Interviewer: The surface to cover is a stretch of helices and a short loop on the bacterial RNA polymerase-binding protein DksA.

The target sequence is: MNDKELRKLGKQLEAMKKDIYADVEQTLTEMNTQSGNIPDPNDRASVESDRSFELRLRGREQKLMEKIDEALSRIEDGTYGVCDECGEEIAVKRLEARPVAKYCIDCKTKQEQQEKEQGR

The starting 65-residue minibinder is: PSEEELERYAKLFKKLANAKSEKEAEEILGKIMNMGSMKNLREIMKKFGSPEEAQKALDKFYDLL

Predicted structure:
């Protein structure tokens, strides 16, 4: 992976981080503004469903933030784009789709097949 | 983002939820990531027919990342 490709992916990772921060702030604001009593039972069911969706999304965003920080650390360490299983370079096209990927497509495919055979 | 863009994103997320292999999922994910920012996930998910469909697609998206 050349320096231009590495800088592009680093910028992509930083942009993802910024987008997640923006979504986090919006979600927290919406949850706080819905603290009032809601007298219509249909409105309460809709609000509770929306809150459950937002909380699940928040958990996903937090986990992704952790992966982004890890990927940025790997850029600093010089190990970004190296498969954690086999040590081969991860294809740039794969990193463009999954900037936080730690495994090449072949190793990830083997993990997926093993999970199916184990019922996971 | 336009309604057309939101619909395109929603179609890609639905395809991603139904992907049968890592390679197929990666191709679809590449299209999603190439279309832009992650800021509009809530609006995209509103294009689904149900919150359950939206949550399944979103879960698949994050599981793959």
């Amino acid at each position: 992976m050349n320096d231009k490709e590495l800088r592009k992916l680093g910028k992509q990772l930083e942009a993802m981080k910024k987008d997640i921060y923006a979504d986090v702030e919006q979600t927290l604001t919406e949850m706080n503004t819905q603290s009032g009593n809601i007298p219509d039972p249909n409105d309460r069911a809709s609000v509770e469903s929306d809150r459950s969706f937002e909380l699940r999304l928040r958990g996903r965003e937090q986990k992704l933030m952790e992966k982004i920080d890890e990927a940025l650390s790997r850029i600093e360490d010089g190990t970004y784009g190296v498969c954690d299983e086999c040590g081969e370079e991860i294809a740039v096209k794969r990193l463009e789709a999954r900037p936080v990927a730690k495994y090449c497509i072949d190793c990830k495919t083997k993990q997926e097949q093993q999970e199916k055979e184990q019922g996971r | 983002p336009s309604e057309e863009e939101l619909e395109r994103y929603a179609k890609l997320f639905k395809k991603l939820a139904n992907a049968k292999s890592e390679k197929e999922a990666e191709e679809i994910l590449g299209k999603i990531m190439n279309m832009g920012s992650m800021k509009n996930l809530r609006e995209i998910m509103k294009k689904f027919g149900s919150p359950e469909e939206a949550q399944k697609a979103l879960d698949k998206f994050y599981d793959l990342l």

How do they meet?

Designer: The binder's second helix faces target Arg94, Ala97 and Arg98. Its third and fourth helices cover a hydrophobic strip including target Met16, Phe53, Leu57 and Leu64, with charged residues alongside. All structures and binding changes here are computed predictions, not observations.

Interviewer: Call the best design so far the incumbent. Does mutating binder Met33 to Lys improve binding?

Designer: No, it's predicted to be roughly neutral. In the second helix, methionine rests against target Met16 and Ala97, while lysine instead hydrogen-bonds to the backbone of target Glu96. New polar contacts here and elsewhere may offset the lost packing. The incumbent stays.

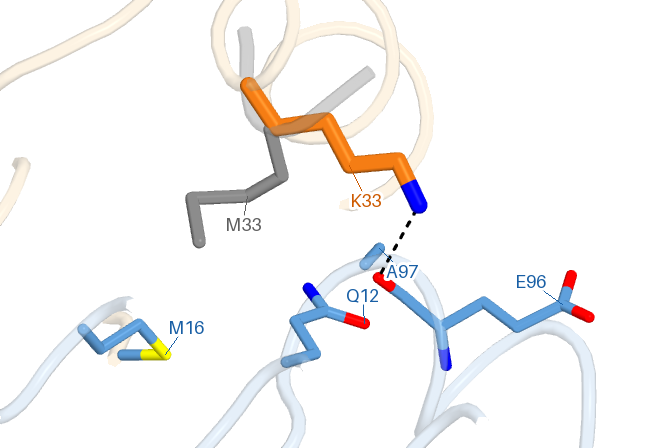
Met33 to Lys, with the old side chain gray, the new one orange, and target residues including Met16, Glu96 and Ala97 blue. Here and below, any dashes link polar atoms that lie close in one sampled model; some don't hold up in repeat predictions, and the text doesn't count them.

Interviewer: Is the mutant with Asp59 to Ala and Tyr62 to Lys a better binder?

Designer: No, it's predicted to be far poorer, with no reliable placement on the target. In the incumbent's fourth helix, Asp59 forms a salt bridge with target Arg60, and Tyr62 lies against target Leu57, Arg60 and Leu64. Removing an acid and a ring while adding positive charge probably suits this patch badly.

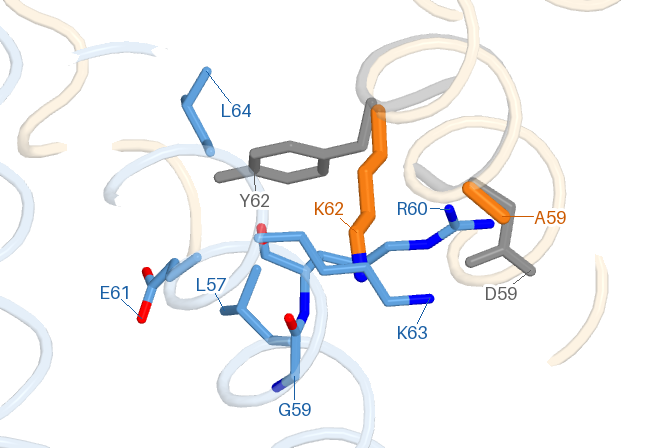
Asp59 to Ala and Tyr62 to Lys, laid onto the earlier pose near target Leu57, Arg60 and Leu64.

Interviewer: Would you anticipate weaker binding from Gln55 to Ser with Leu64 to Tyr?

Designer: No, comparable binding is expected, so neither is kept. In the fourth helix, serine retains glutamine's contact with target Phe53 and adds a hydrogen bond to target Arg56. Tyrosine loses leucine's packing against target Arg98, but the backbone hydrogen bond survives.

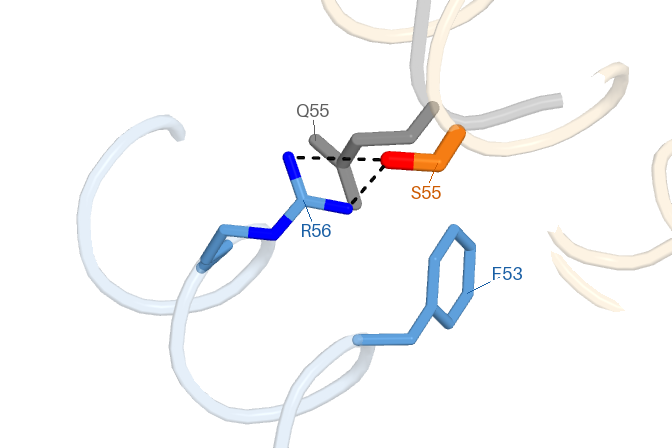
Gln55 to Ser beside target Phe53 and Arg56.

Interviewer: I need a binder at least as good as the incumbent. Do Lys20 to Glu, Glu22 to Arg and Tyr62 to Phe together clear that bar?

Designer: Yes, the mutant is predicted to match it, without replacing it. Loop position 20 makes no lasting contact either way. In the second helix, position 22 trades a salt bridge with target Arg98 for one with target Glu112, though now near like-charged arginines. Phe62 keeps tyrosine's packing, suggesting the hydroxyl is dispensable.

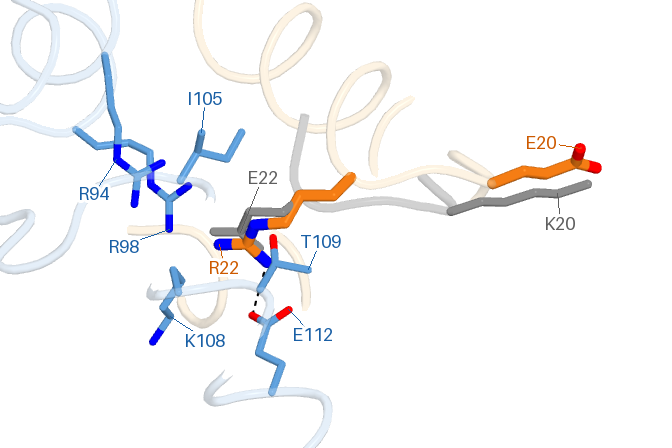
Glu22 to Arg and Lys20 to Glu, with target Arg94, Arg98 and Glu112.

Interviewer: Would binder Leu64 to Phe leave binding unaffected?

Designer: Yes, essentially, in the prediction, so leucine stays. Both residues lean on target Arg98 and make a backbone hydrogen bond with it. The larger hydrophobic group appears to add nothing.

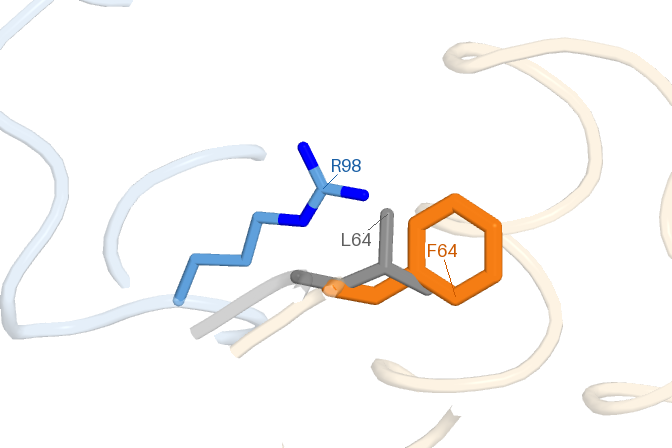
Binder Leu64 to Phe beside target Arg98.

Interviewer: Does binding survive Phe48 to Tyr and Leu58 to Ile intact?

Designer: Yes, predicted binding is about level, and the incumbent stands. Neither ring at loop position 48 settles against the target. In the fourth helix, Leu58 touches target Phe53 and Leu57, whereas isoleucine reaches only the former, an apparently tolerable loss.

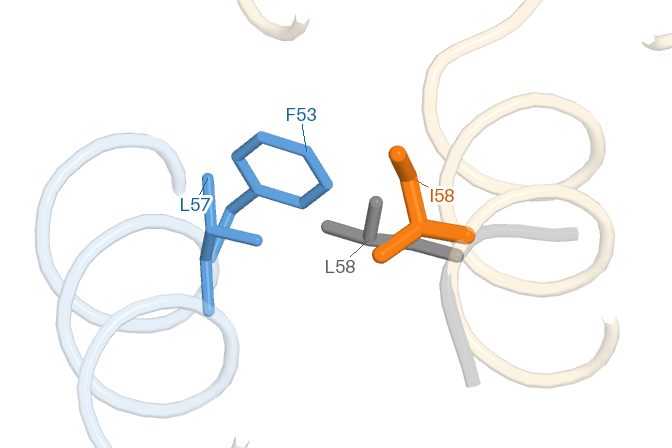
Leu58 to Ile beside target Phe53 and Leu57.

Interviewer: Does Met38 to Leu with Leu65 to Tyr improve binding?

Designer: No, it makes predicted binding worse. At the binder's tip, tyrosine extends beyond target Leu64 to target Met16, Arg98 and Val100. But position 38, in the third helix, loses target Leu64 and a backbone hydrogen bond to target Asp19, and binder Asp63 loses its salt bridge to target Arg60. Those losses may outweigh the added packing.

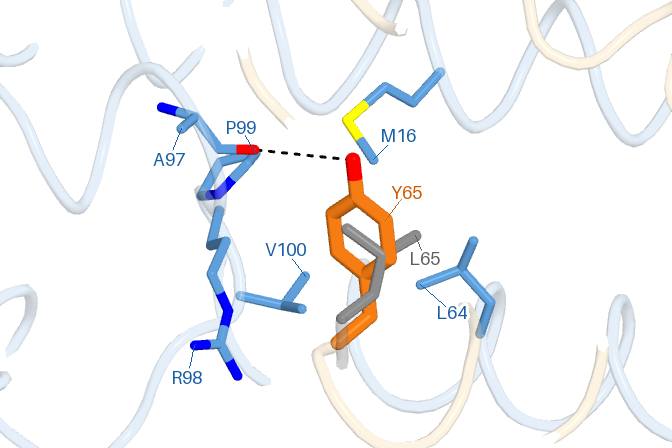
Leu65 to Tyr among target Met16, Leu64, Arg98 and Val100.

Interviewer: Is the mutant with Gln55 to Met and Leu64 to Glu a better binder?

Designer: Yes, it's predicted to be better and becomes the incumbent. Methionine's flexible, nonpolar chain keeps contact with target Phe53 and adds target Arg56. Glutamate retains the backbone hydrogen bond to target Arg98 and replaces packing with a salt bridge. Either mutation, or both, could supply the gain.

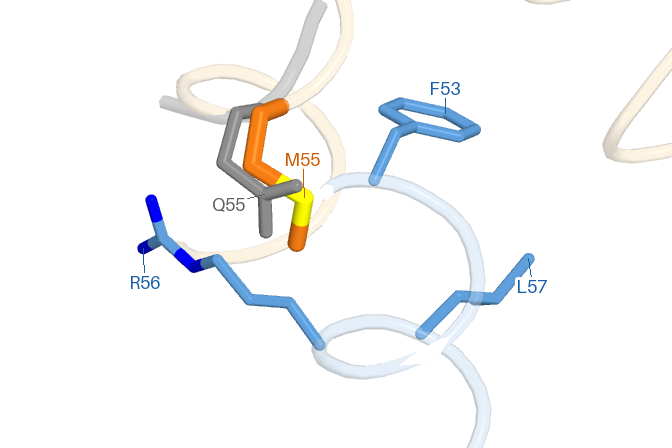
Gln55 to Met beside target Phe53, Arg56 and Leu57.

Interviewer: Would you anticipate weaker binding from Glu22 to Arg with Met33 to Ile?

Designer: Yes, far weaker binding is predicted, with no dependable pose. In this incumbent, Glu22 pairs with target Arg94 and Arg98, and Met33 nestles against target Met16, Ala97 and Pro99. Reversing the charge and introducing a branched side chain could disturb both patches.

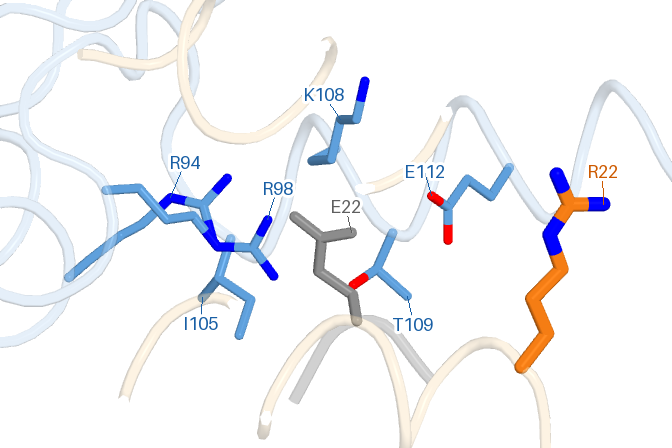
Glu22 to Arg, laid onto the earlier pose near target Arg94, Arg98 and Glu112.

Interviewer: Is a mutant combining Glu22 to Met, Ser37 to Glu and Met38 to Val at least as good as the incumbent?

Designer: No, its predicted binding falls short. Met22 still touches target Ile105 and Lys108 but cannot form salt bridges. Loop position 37 goes from grazing target Asp19 to no stable contact, and the shorter Val38 loses methionine's hold on target Met16, Ile20 and Leu64. Lost charge pairing and lost reach may both matter.

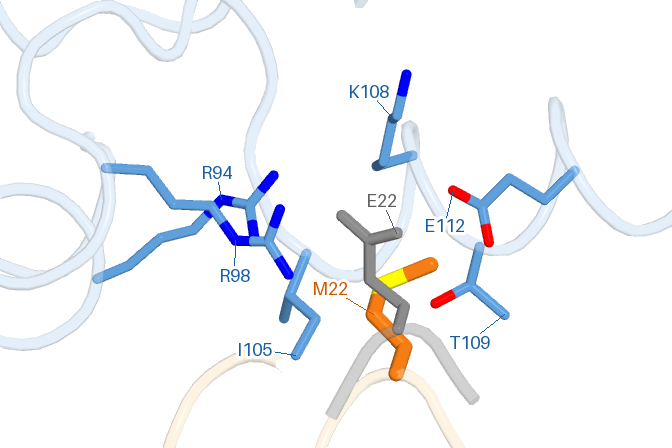
Glu22 to Met near target Arg94, Arg98, Ile105 and Lys108.

Interviewer: Would Glu22 to Arg alone leave binding unaffected?

Designer: No, predicted binding drops. Arginine pairs with target Glu112 and hydrogen-bonds to target Thr109, but that apparently cannot replace the bridges to target Arg94 and Arg98. The earlier neutral mutant carrying it had different companion mutations and a different parent, so context seems to matter.

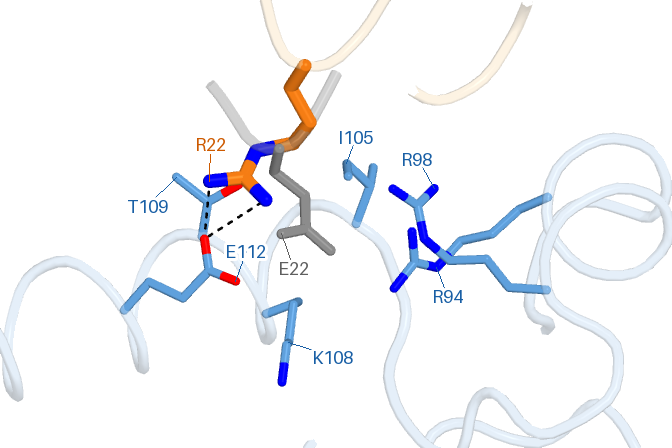
Glu22 to Arg near target Arg94, Arg98, Thr109 and Glu112.

Interviewer: Does binding survive Glu26 to Arg, Glu64 to His and Leu65 to Glu intact?

Designer: No, it's predicted to weaken sharply, and the pose becomes uncertain. In the incumbent's second helix, Glu26 bridges to target Arg94 and Arg98. Binder Glu64 also pairs with the latter, and Leu65 touches target Leu64. Losing two acids and a hydrophobic contact is a plausible cause.

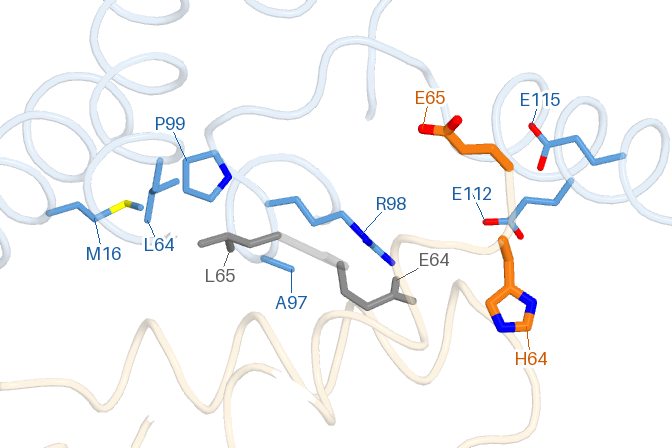
Leu65 to Glu and Glu64 to His, laid onto the earlier pose near target Leu64 and Arg98.

Interviewer: Do Lys15 to Glu, Asn34 to Pro and Asn40 to Phe together improve binding?

Designer: Yes, predicted binding improves, and all three join the incumbent. They sit in the first helix, a loop and the third helix respectively, without sustained target contact before or after. Elsewhere, binder Met38 gains packing against target Asp19, and binder Arg42 against target Asp23. Proline might stiffen the loop, but the contacts don't establish a cause.

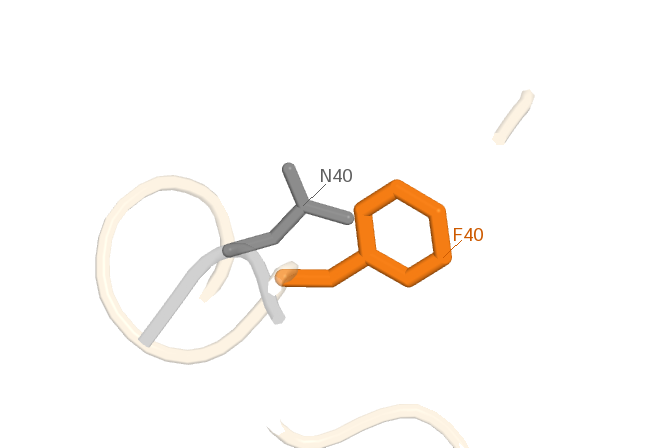
Asn40 to Phe, with no target residue close enough to draw.

Interviewer: Is the Glu26 to Asp mutant a better binder?

Designer: No, it's predicted to be poorer. Aspartate keeps the salt bridges to target Arg94 and Arg98, but binder Glu22 loses its packing and backbone hydrogen bond with the latter. An acid one carbon shorter may shift the arrangement around those arginines.

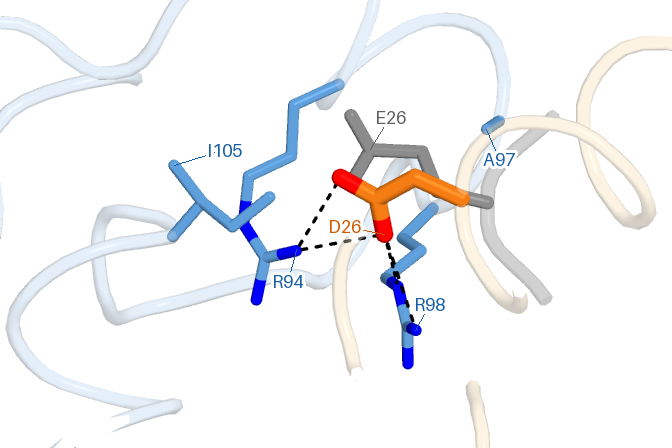
Glu26 to Asp beside target Arg94 and Arg98.

Interviewer: Would you anticipate weaker binding from Glu26 to Ala with Glu64 to Lys?

Designer: Yes, much weaker binding is expected, and no trustworthy pose emerges. Both glutamates pair with target Arg98 in the incumbent. Deleting one charge and reversing the other probably undermines that attraction.

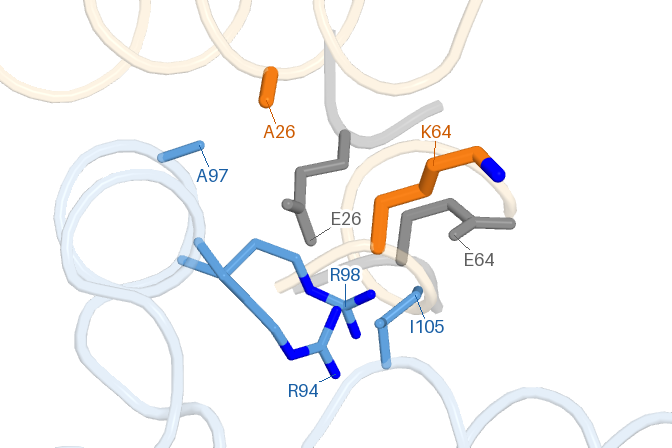
Glu26 to Ala and Glu64 to Lys, with target Arg94 and Arg98.

Interviewer: Does the mutant with Leu29 to His, Lys39 to Met and Glu64 to Arg at least match the incumbent?

Designer: No, it's predicted to fall far short. In the second helix, His29 hydrogen-bonds to target Arg98 but loses leucine's contact with target Ala97. Met39 touches target Asp19, as lysine does. Arg64 turns a salt bridge with target Arg98 into likely repulsion, and binder Glu22 loses contacts too. The charge reversal is a suspect, though it isn't isolated.

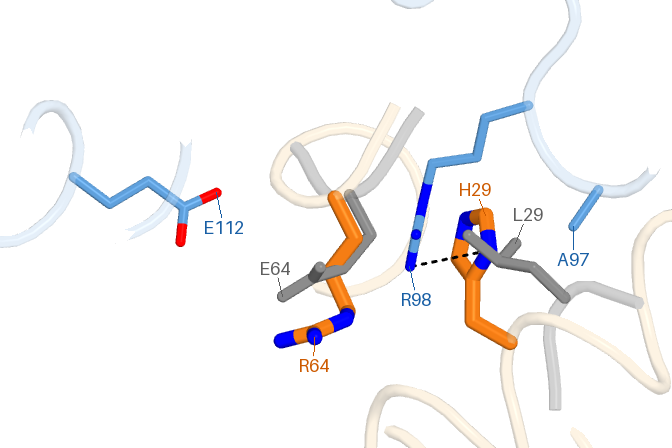
Leu29 to His and Glu64 to Arg near target Ala97, Arg98 and Glu112.

Interviewer: Would Glu26 to Trp, Met38 to Asn and Ala54 to Val leave binding unaffected?

Designer: No, predicted binding drops steeply, with no convincing placement. Tryptophan cannot make Glu26's salt bridges, and polar asparagine is probably a poor substitute for methionine against target Asp19 and Ile20. Ala54, in the fourth helix, only brushes target Phe53, and valine's effect is unclear.

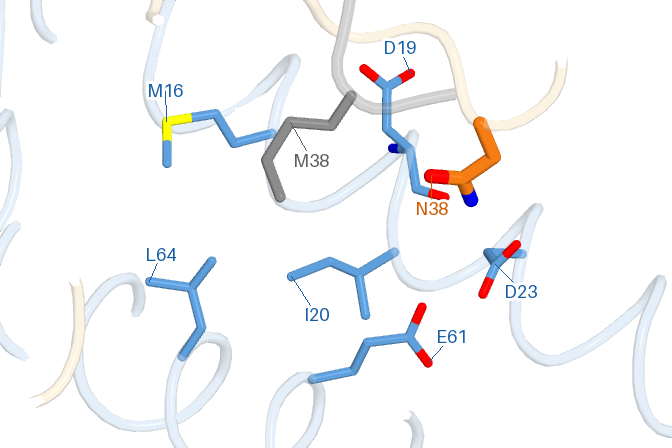
Met38 to Asn, laid onto the earlier pose near target Met16, Asp19 and Ile20.

Interviewer: Does binding survive Gly36 to Ala intact?

Designer: Yes, and it's predicted to improve, making this the incumbent. Either loop residue merely skims target Asp19, but nearby binder Met38 gains contacts with target Asp23, Leu57 and Glu61, while some packing elsewhere is lost. Alanine restricts the backbone more than glycine, which may help seat the third helix.

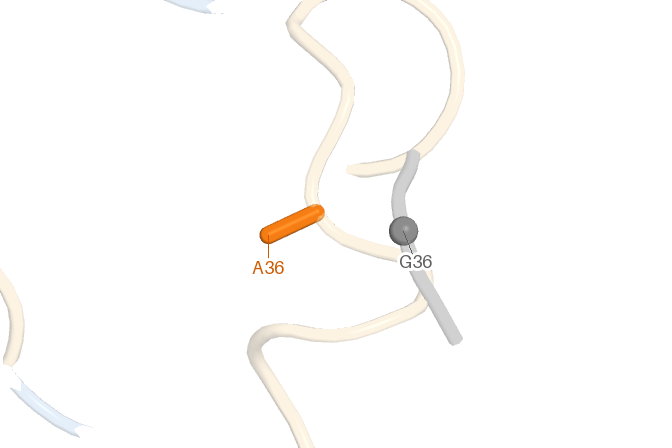
Gly36 to Ala, with the old binder laid onto the new pose and no target residue close enough to draw.

Interviewer: Which design comes out best overall?

Designer: This incumbent, which is predicted to bind far better than the start. It carries Lys15 to Glu, Asn34 to Pro, Gly36 to Ala, Asn40 to Phe, Gln55 to Met and Leu64 to Glu.

Its sequence is: PSEEELERYAKLFKELANAKSEKEAEEILGKIMPMASMKFLREIMKKFGSPEEAMKALDKFYDEL

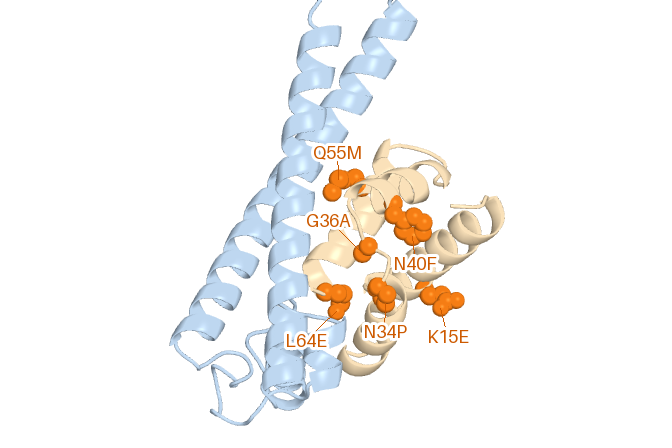
The final complex, with the target pale blue, the binder pale orange and side chains that differ from the start as orange spheres.

Interviewer: What does this target want from a binder?

Designer: The predictions favor glutamates at binder positions 22, 26 and 64, all surrounding target Arg98, with the first two also reaching target Arg94. Length matters as well as charge at position 26. Binder Asp59 and Asp63 pair with target Arg60, while binder Arg42 meets target Asp23 and Glu54.

For the hydrophobic strip, they favor long, flexible methionines at binder positions 38 and 55 and an aromatic ring at 62, though that evidence comes from combined mutations. Alanine is preferred to glycine at loop position 36, so residues that hardly meet the target deserve attention too.

They argue against removing or reversing the acids facing the target's arginines, and against shortening binder Met38. Larger rings at binder position 64 bring no predicted benefit, and extra packing may not repay the loss of established contacts.